# Reading a minibinder interface on a replication terminator protein

The target was a replication terminator protein from Paenibacillaceae, or possibly one domain of it.

Target sequence: MPISIDSLAGGGASERIEREMKKIAENVLDPNTNATATRKLVIEITIKPNEGRQMGNADISVKSSLAPAKGLPSAFVFDYDREGKAVVKEFAPAGADPNQLQHNSDGDVTDGVGTPVNKKVVNGVFR

The site comprised a loop near the target's N-terminus, a helix running through Ser14, Glu18, Met21, Ala25 and Leu29, and neighbouring strand residues. The binder was a 63-residue, three-helix miniprotein.

Starting binder: SEELKREAEEGGRRSLRRLLETGDLKAYLEAFSYYLALAAAGDKKAMEKFFEKVEEIKKRRAQ

In silico complex, binder last:
């Protein structure tokens, strides 16, 4: 039986499906993503009947799985804490200016706009 | 190429007509694919047009 754009959850699911399909289209067309990476639309329908089986909750979740942006190299630091346990840390986003790195910019790393990339190779600040 | 663009435009129209007639998700996905190909080929408004046409189709099917 064909699935209709009209019939899922009285139309509310249809609008959510289109919102996620817009995200997929934008991601496929974004040259900053892997062109051939798989993108997914996921529709999850959860049905939980009550004890009497006379009514139940139906929940519809629509989400997309997108390709990540290219050019976000990360470095992991392998270390031990004071107790000798192994820990793995990813460099915090630093937002370092590549030109500043070339020009010996060793400013403090902050969590704000313009943070240098010291522990995570990221061009620029938070988006 | 211009020939591939024309084929995608024709396929998009055909798929949207089928979507109007049936409401089938398959027709929706076919039209989505043709319009996405037009967008990749340089029509920067192709996806906007696609979603606008789908909204029109949904209204027409609702009577």
């Amino acid at each position: 039986m064909p699935i209709s754009i009209d019939s899922l959850a009285g139309g509310g699911a249809s609008e959510r499906i289109e919102r996620e399909m817009k995200k997929i289209a934008e991601n496929v067309l974004d040259p900053n993503t892997n062109a051939t990476a798989t993108r997914k639309l996921v529709i999850e329908i959860t049905i939980k009947p009550n004890e009497g089986r006379q009514m139940g909750n139906a929940d519809i979740s629509v989400k997309s799985s997108l390709a990540p942006a290219k050019g976000l190299p990360s470095a992991f630091v392998f270390d031990y804490d004071r107790e000798g346990k192994a820990v793995v840390k990813e460099f915090a986003p630093a937002g370092a200016d590549p030109n500043q790195l070339q020009h010996n910019s060793d400013g403090d790393v902050t969590d704000g706009v313009g943070t240098p990339v010291n522990k995570k190779v990221v061009n620029g600040v938070f988006r | 190429s211009e020939e591939l663009k024309r084929e995608a435009e024709e396929g998009g129209r055909r798929s949207l007509r089928r979507l109007l007639e049936t409401g089938d998700l398959k027709a929706y996905l076919e039209a989505f694919s043709y319009y996405l190909a037009l967008a990749a080929a340089g029509d920067k408004k192709a996806m906007e047009k696609f979603f606008e046409k789908v909204e029109e189709i949904k209204k027409r099917r609702a009577q």

All structures and binding effects described here were computed, not measured. Each mutant was built on and compared with the incumbent, the best design up to that point. Substitutions always refer to the binder.

## 1. Phe32Val/Arg61Tyr

Phe32, on the binder's second helix, packed against target Met21 and Ala25, while Arg61, on the third, formed a salt bridge with target Asp6. Given these substitutions, the model expected diminished binding.

No reliable pose emerged. Valine has less reach than phenylalanine and tyrosine lacks arginine's charge, so either could have been responsible.

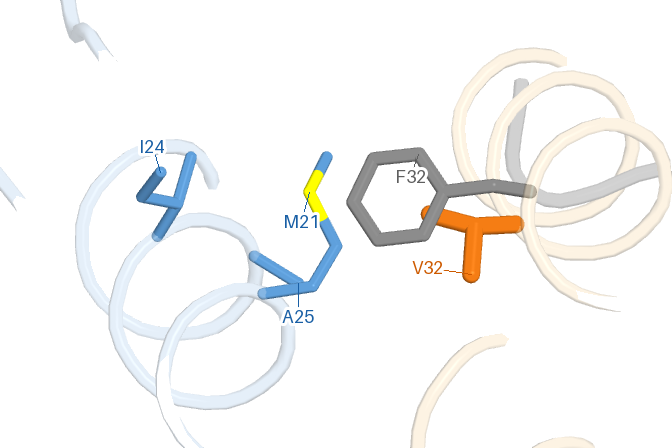
Phe32Val beside target Met21, Ile24 and Ala25, with the old side chain gray, the new one orange and target residues blue. These views use one predicted model apiece and draw its polar contacts as dashes; a bond that most other predictions lack is treated as absent in the text.

## 2. Met47Leu/Lys58Glu

On the third helix, Met47 rested on target Ala25, and Lys58 made a hydrogen bond to target Ser14 and a salt bridge to Glu18. Edited this way, the binder was predicted to bind less strongly.

Its placement became uncertain. Repulsion between the new glutamate and target Glu18 was a plausible cause, though Met47Leu may have contributed.

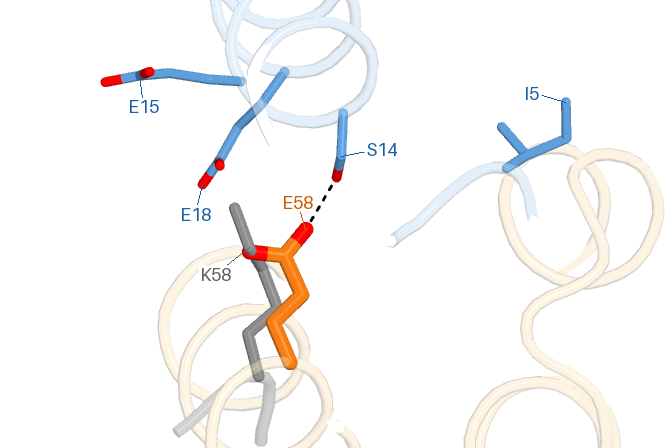
Lys58Glu with target Ile5, Ser14, Glu15 and Glu18.

## 3. Val54Phe

Val54, on the third helix, only grazed target Glu18. With phenylalanine installed, the design proved a far superior binder in the model and became the incumbent.

The ring packed on target Ile5, Ser14 and Glu18, probably filling space between loop and helix that valine could not reach. Binder Leu25, Tyr28 and Lys58 gained contacts with target Ile43, Ile17 and Asp6, respectively. Meanwhile, binder Leu19 loosened from target Ile5, Tyr28 left target Glu18, and Gly23 lost its hydrogen bond to target Ser4.

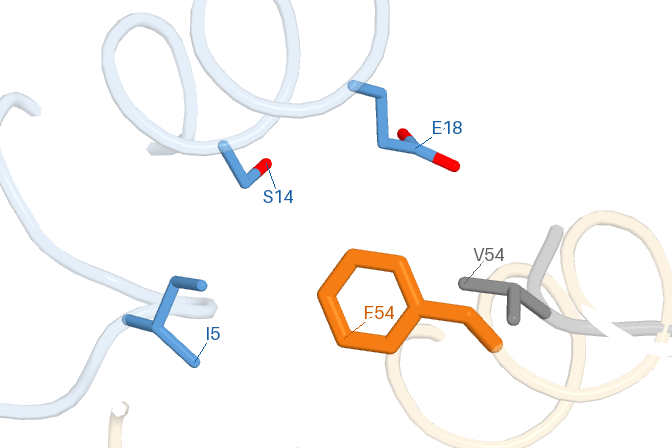
Val54Phe with target Ile5, Ser14 and Glu18.

## 4. Met47Gln

Binder Met47 lay against target Ala25. Predicted affinity following this substitution turned out much lower.

The model could not settle on a pose. Glutamine is similar in length to methionine, but its amide needs hydrogen-bond partners, which an alanine methyl cannot supply. This spot likely called for a nonpolar side chain.

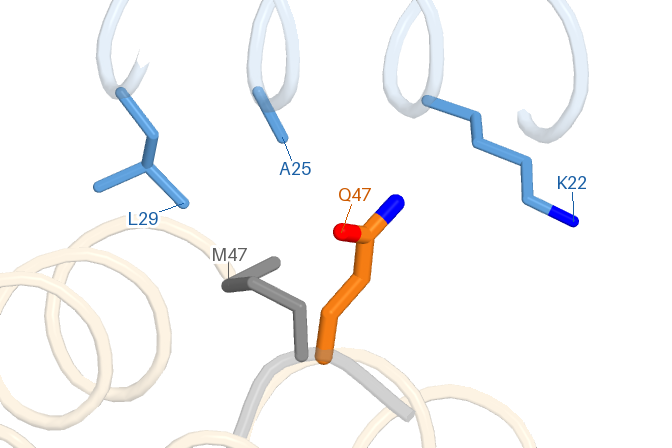
Met47Gln with target Lys22, Ala25 and Leu29.

## 5. Leu25Phe/Ser33Asn

On the second helix, Leu25 packed on target Ile43, while Ser33 had no consistent target contact. The bottom line was improved predicted binding, and both substitutions were carried forward.

Phe25 reached target Ile5, Ile17 and Leu41 as well as Ile43, whereas Asn33 made no lasting contact. Better coverage of that hydrophobic cluster was the likelier explanation, although neither substitution was tested alone.

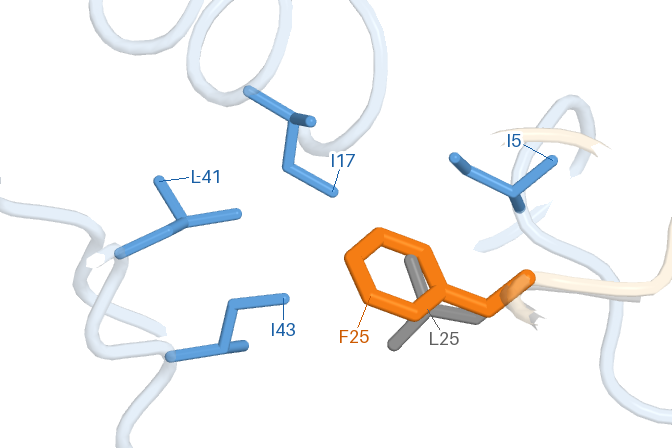
Leu25Phe with target Ile5, Ile17, Leu41 and Ile43.

## 6. Phe32Ile

Binder Phe32 covered target Met21 and Ala25. Were the binder to take on isoleucine here, the predicted result would be a large loss of binding.

No dependable complex was found. Like valine in mutant 1, isoleucine is hydrophobic but shorter and beta-branched, suggesting that the ring's reach and flat shape mattered.

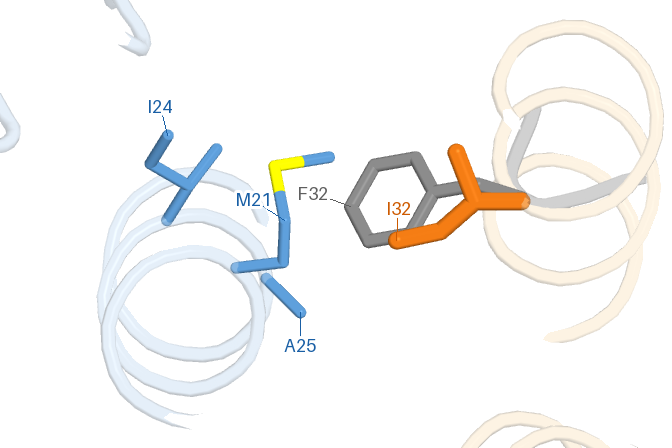
Phe32Ile, overlaid on the earlier design's pose, with target Met21, Ile24 and Ala25.

## 7. Phe25Lys/Ala40Val

Binder Phe25 sat among target Ile5, Ile17, Leu41 and Ile43, while Ala40, on the second helix, brushed target Leu29. Given this pair, the model expected sharply diminished binding.

The pose was unresolved. Burying a charge among hydrophobic side chains is costly, making lysine the main suspect, but valine's effect was not separated out.

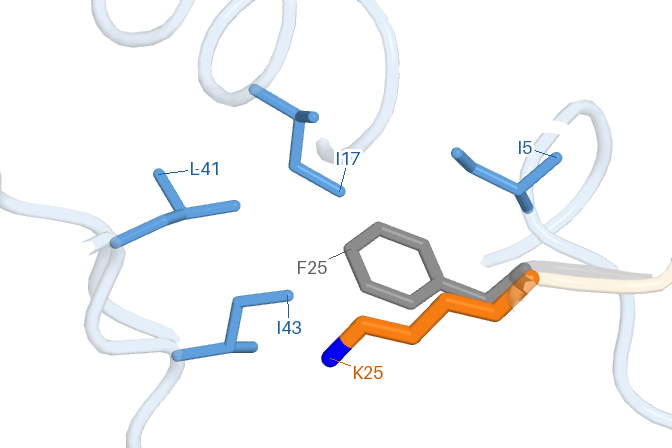
Phe25Lys, overlaid on the earlier design's pose, with target Ile5, Ile17, Leu41 and Ile43.

## 8. Ala40Thr

Binder Ala40 had only a glancing contact with target Leu29. Edited to threonine, the binder was predicted to bind about as strongly, and the incumbent stayed.

Thr40 touched that leucine just as lightly. The position seemed peripheral enough to accept a slightly larger, polar group without gaining from it.

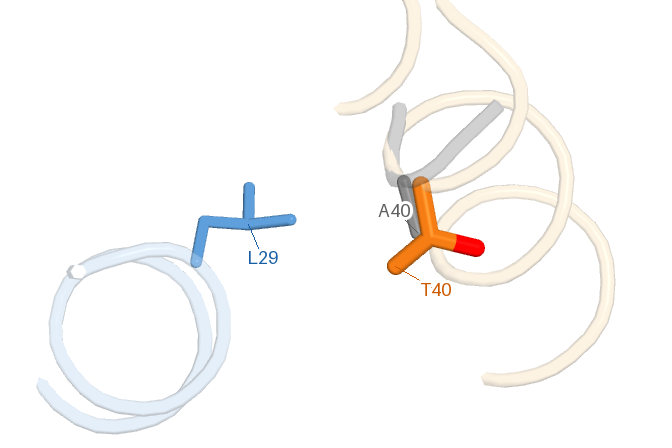
Ala40Thr beside target Leu29.

## 9. Leu36Ile/Glu55Leu

Leu36, on the second helix, packed on target Ala25, Val28 and Leu29. Glu55, on the third, lay near the like-charged target Glu18. With both substitutions installed, the modelled design proved an inferior binder.

Ile36 kept the same partners, and Leu55 had no stable target contact. The contacts did not explain the decline, especially as an apparent repulsion had gone. Isoleucine's lower helix propensity or an exposed leucine might have mattered.

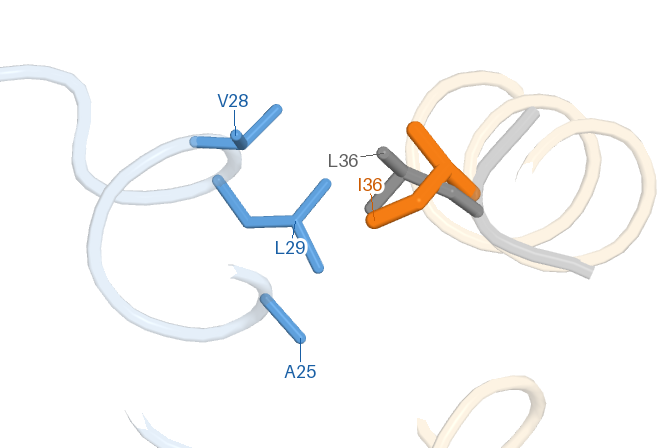
Leu36Ile with target Ala25, Val28 and Leu29.

## 10. Tyr28Phe/Ala40Ser

Tyr28, on the second helix, packed against target Ile5, Ile17 and Met21, and binder Ala40 skimmed target Leu29. Computed affinity following these substitutions turned out lower.

Both new residues kept their predecessors' contacts, leaving no obvious cause. Since threonine had been tolerated at position 40, the missing tyrosine hydroxyl was a tentative suspect.

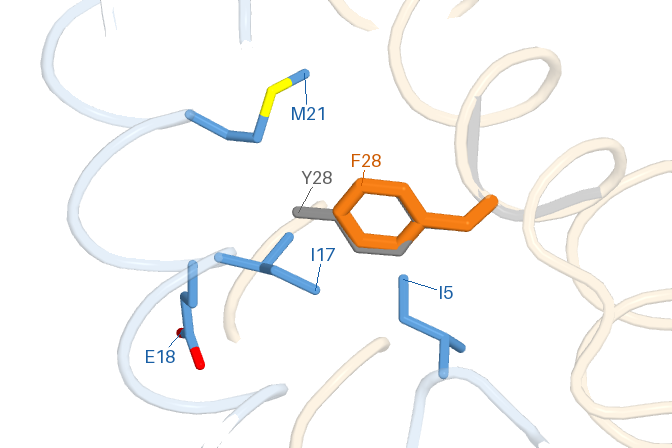
Tyr28Phe with target Ile5, Ile17, Glu18 and Met21.

## 11. Tyr28Phe/Lys58Thr

Binder Tyr28 lay on target Ile5, Ile17 and Met21, while Lys58 engaged target Asp6, Ser14 and Glu18. The bottom line here was much poorer predicted binding.

The model offered no trustworthy pose. Phe28 had retained one in mutant 10, which pointed toward threonine, a residue too short and uncharged to reproduce lysine's salt bridge.

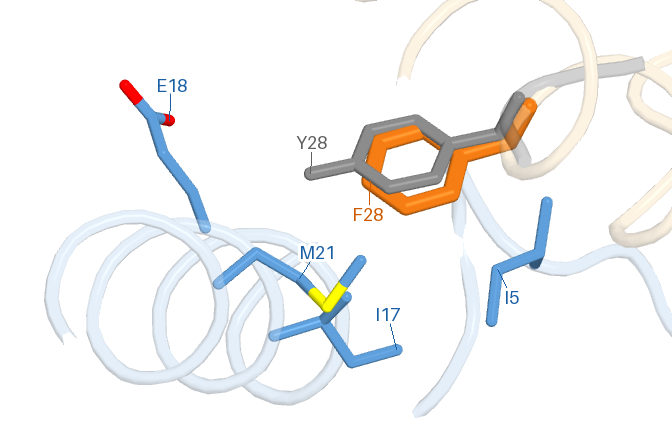
Tyr28Phe alongside target Ile5, Ile17, Glu18 and Met21.

## 12. Phe25Lys/Arg61Glu

Binder Phe25 contacted target Ile5, Ile17, Leu41 and Ile43, and Arg61 paired with target Asp6. Were the binder to adopt both substitutions, the expected result would be a major loss of binding.

The binder could not be placed with confidence. Lysine again brought charge to a hydrophobic position, and glutamate would likely repel target Asp6. Their shares of the loss remained unknown.

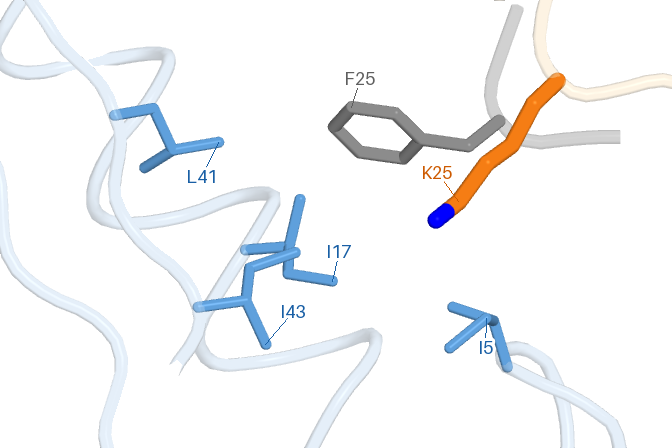
Phe25Lys with target Ile5, Ile17, Leu41 and Ile43.

## 13. Lys58Tyr

Binder Lys58 packed on target Asp6, hydrogen-bonded to Ser14 and formed a salt bridge with Glu18. Given tyrosine there, the model expected greatly diminished binding.

No convincing pose remained, and this time the substitution stood alone. Together with the glutamate and threonine mutants, it suggested that this acidic patch favored a long, flexible, positively charged partner.

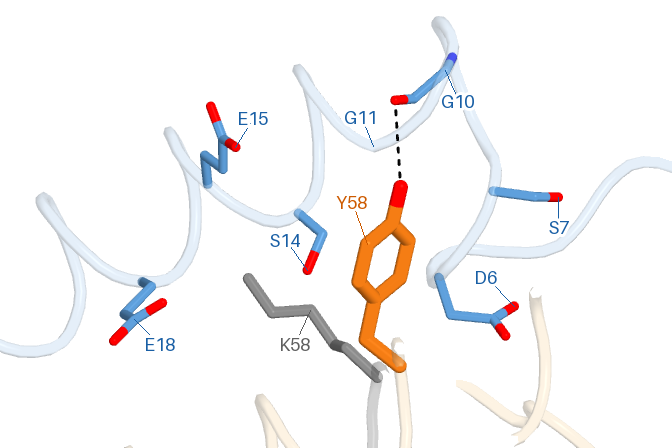
Lys58Tyr with target Asp6, Ser14, Glu15, Glu18 and nearby residues.

## 14. Lys26Ser/Leu29Phe

On the binder's second helix, Lys26 had no persistent target contact and Leu29 only just reached target Met21. Edited at both positions, the binder was predicted to bind more strongly, and it became the incumbent.

Phe29 packed on target Met21 and Leu41, while Ser26 made no steady contact. Binder Phe25 exchanged target Ile17 for Ser4. The new ring probably helped by linking the target's helix and strand, though serine's role was not isolated.

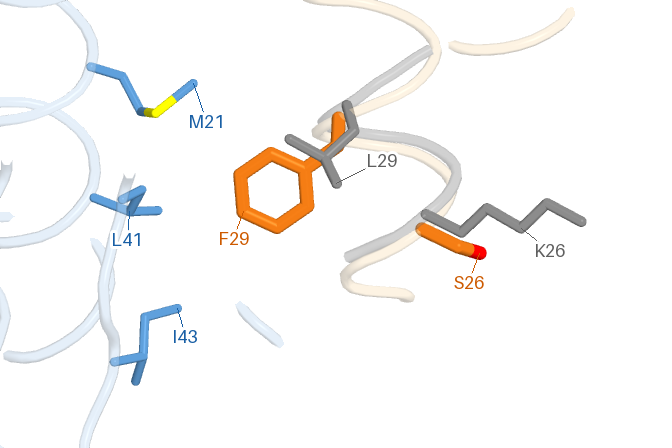
Leu29Phe and Lys26Ser with target Met21, Leu41 and Ile43.

## 15. Gly23Asp/Ala40Gly

Gly23, in the loop between the binder's first two helices, shared a backbone hydrogen bond with target Ile5. Binder Ala40 lightly touched target Leu29. With these substitutions installed, the design proved a far inferior binder in the model.

Its docking was uncertain. The turn may have needed backbone angles that suit glycine, and a glycine at position 40 could also have destabilized the helix.

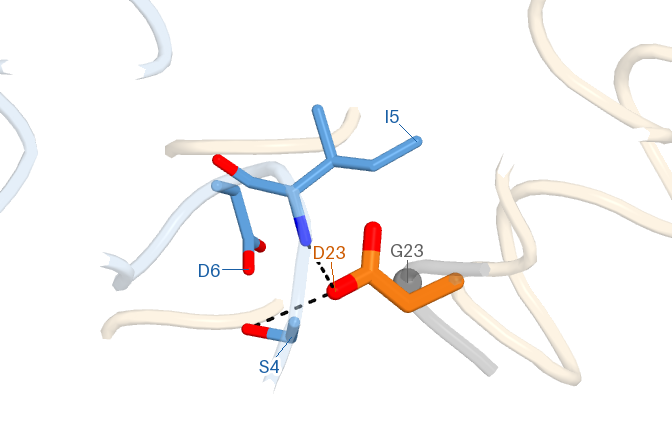
Gly23Asp with target Ser4, Ile5 and Asp6.

## 16. Leu19Gln/Tyr28His

Leu19, on the first helix, made marginal contact with target Ile5, while binder Tyr28 packed on target Ile5, Ile17 and Met21. Predicted affinity following this pair turned out far lower.

No well-defined pose was obtained. The smaller, more polar histidine probably suited those hydrophobic partners poorly, and glutamine may have disturbed the binder's own packing.

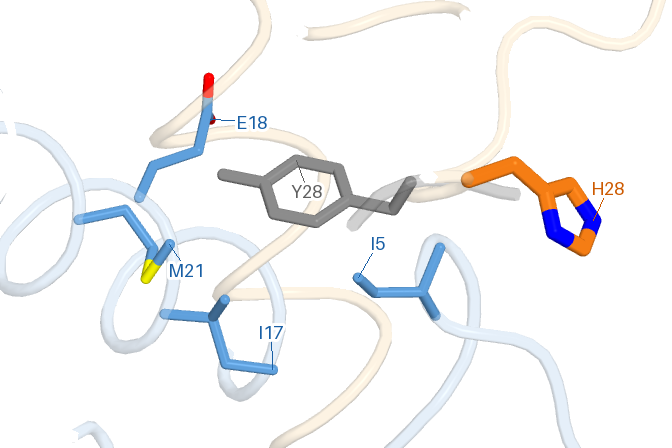
Tyr28His, overlaid on the earlier design's pose, with target Ile5, Ile17, Glu18 and Met21.

## 17. Tyr28Val/Phe54Tyr

Binder Tyr28 touched target Ile5, Ile17 and Met21, and Phe54 touched target Ile5, Ser14 and Glu18. The bottom line was markedly poorer predicted binding.

Val28 retained only target Met21. Tyr54 hydrogen-bonded to target Asp6 and still packed on Glu18, but left Ile5 and Ser14. Binder Gly23 also lost its backbone bond to target Ile5. New packing by binder Phe25, Phe32 and Phe50 apparently could not offset this retreat from target Ile5, to which either substitution may have contributed.

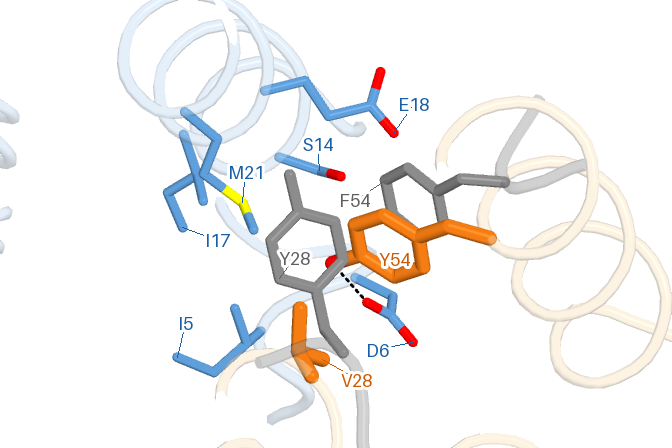
Phe54Tyr and Tyr28Val with target Ile5, Asp6, Ser14, Ile17, Glu18 and Met21.

## What the predictions favor

The best design was mutant 14, carrying Leu25Phe/Lys26Ser/Leu29Phe/Ser33Asn/Val54Phe. It had a confidently modelled interface and far better predicted binding than the start.

Final binder: SEELKREAEEGGRRSLRRLLETGDFSAYFEAFNYYLALAAAGDKKAMEKFFEKFEEIKKRRAQ

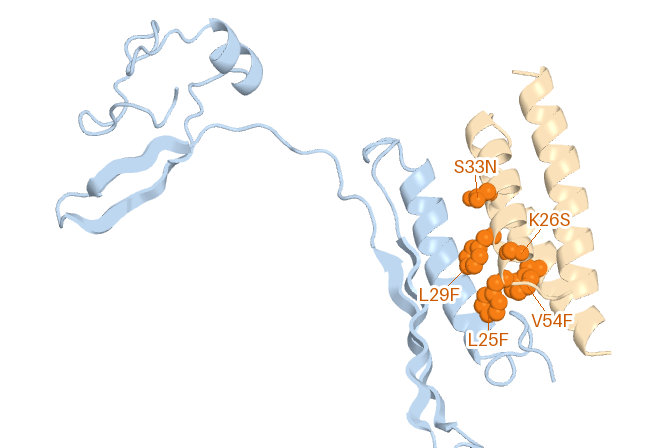
The final complex, with the target pale blue, the binder pale orange and side chains differing from the start as orange spheres.

The predictions favored aromatic coverage of the target's hydrophobic surface around Ile5, Ile17, Met21, Leu41 and Ile43, supplied by binder Phe25, Tyr28, Phe29, Phe32 and Phe54. Single substitutions supported the rings at 32 and 54 most directly. Farther along, nonpolar binder Met47, Leu36 and Ala39 covered target Ala25, Val28 and Leu29, and Phe51 lay across target Glu18, Met21 and Lys22.

At the acidic edge, the model preferred binder Lys58 facing target Ser14 and Glu18. With less direct evidence, it also favored Arg61 opposite target Asp6 and Gly23 for the backbone bond to target Ile5.

The changes to avoid, by these predictions, were shrinking the interface rings, putting polar or charged groups at binder positions 25 and 47, and removing the positive charges facing the target's acidic residues.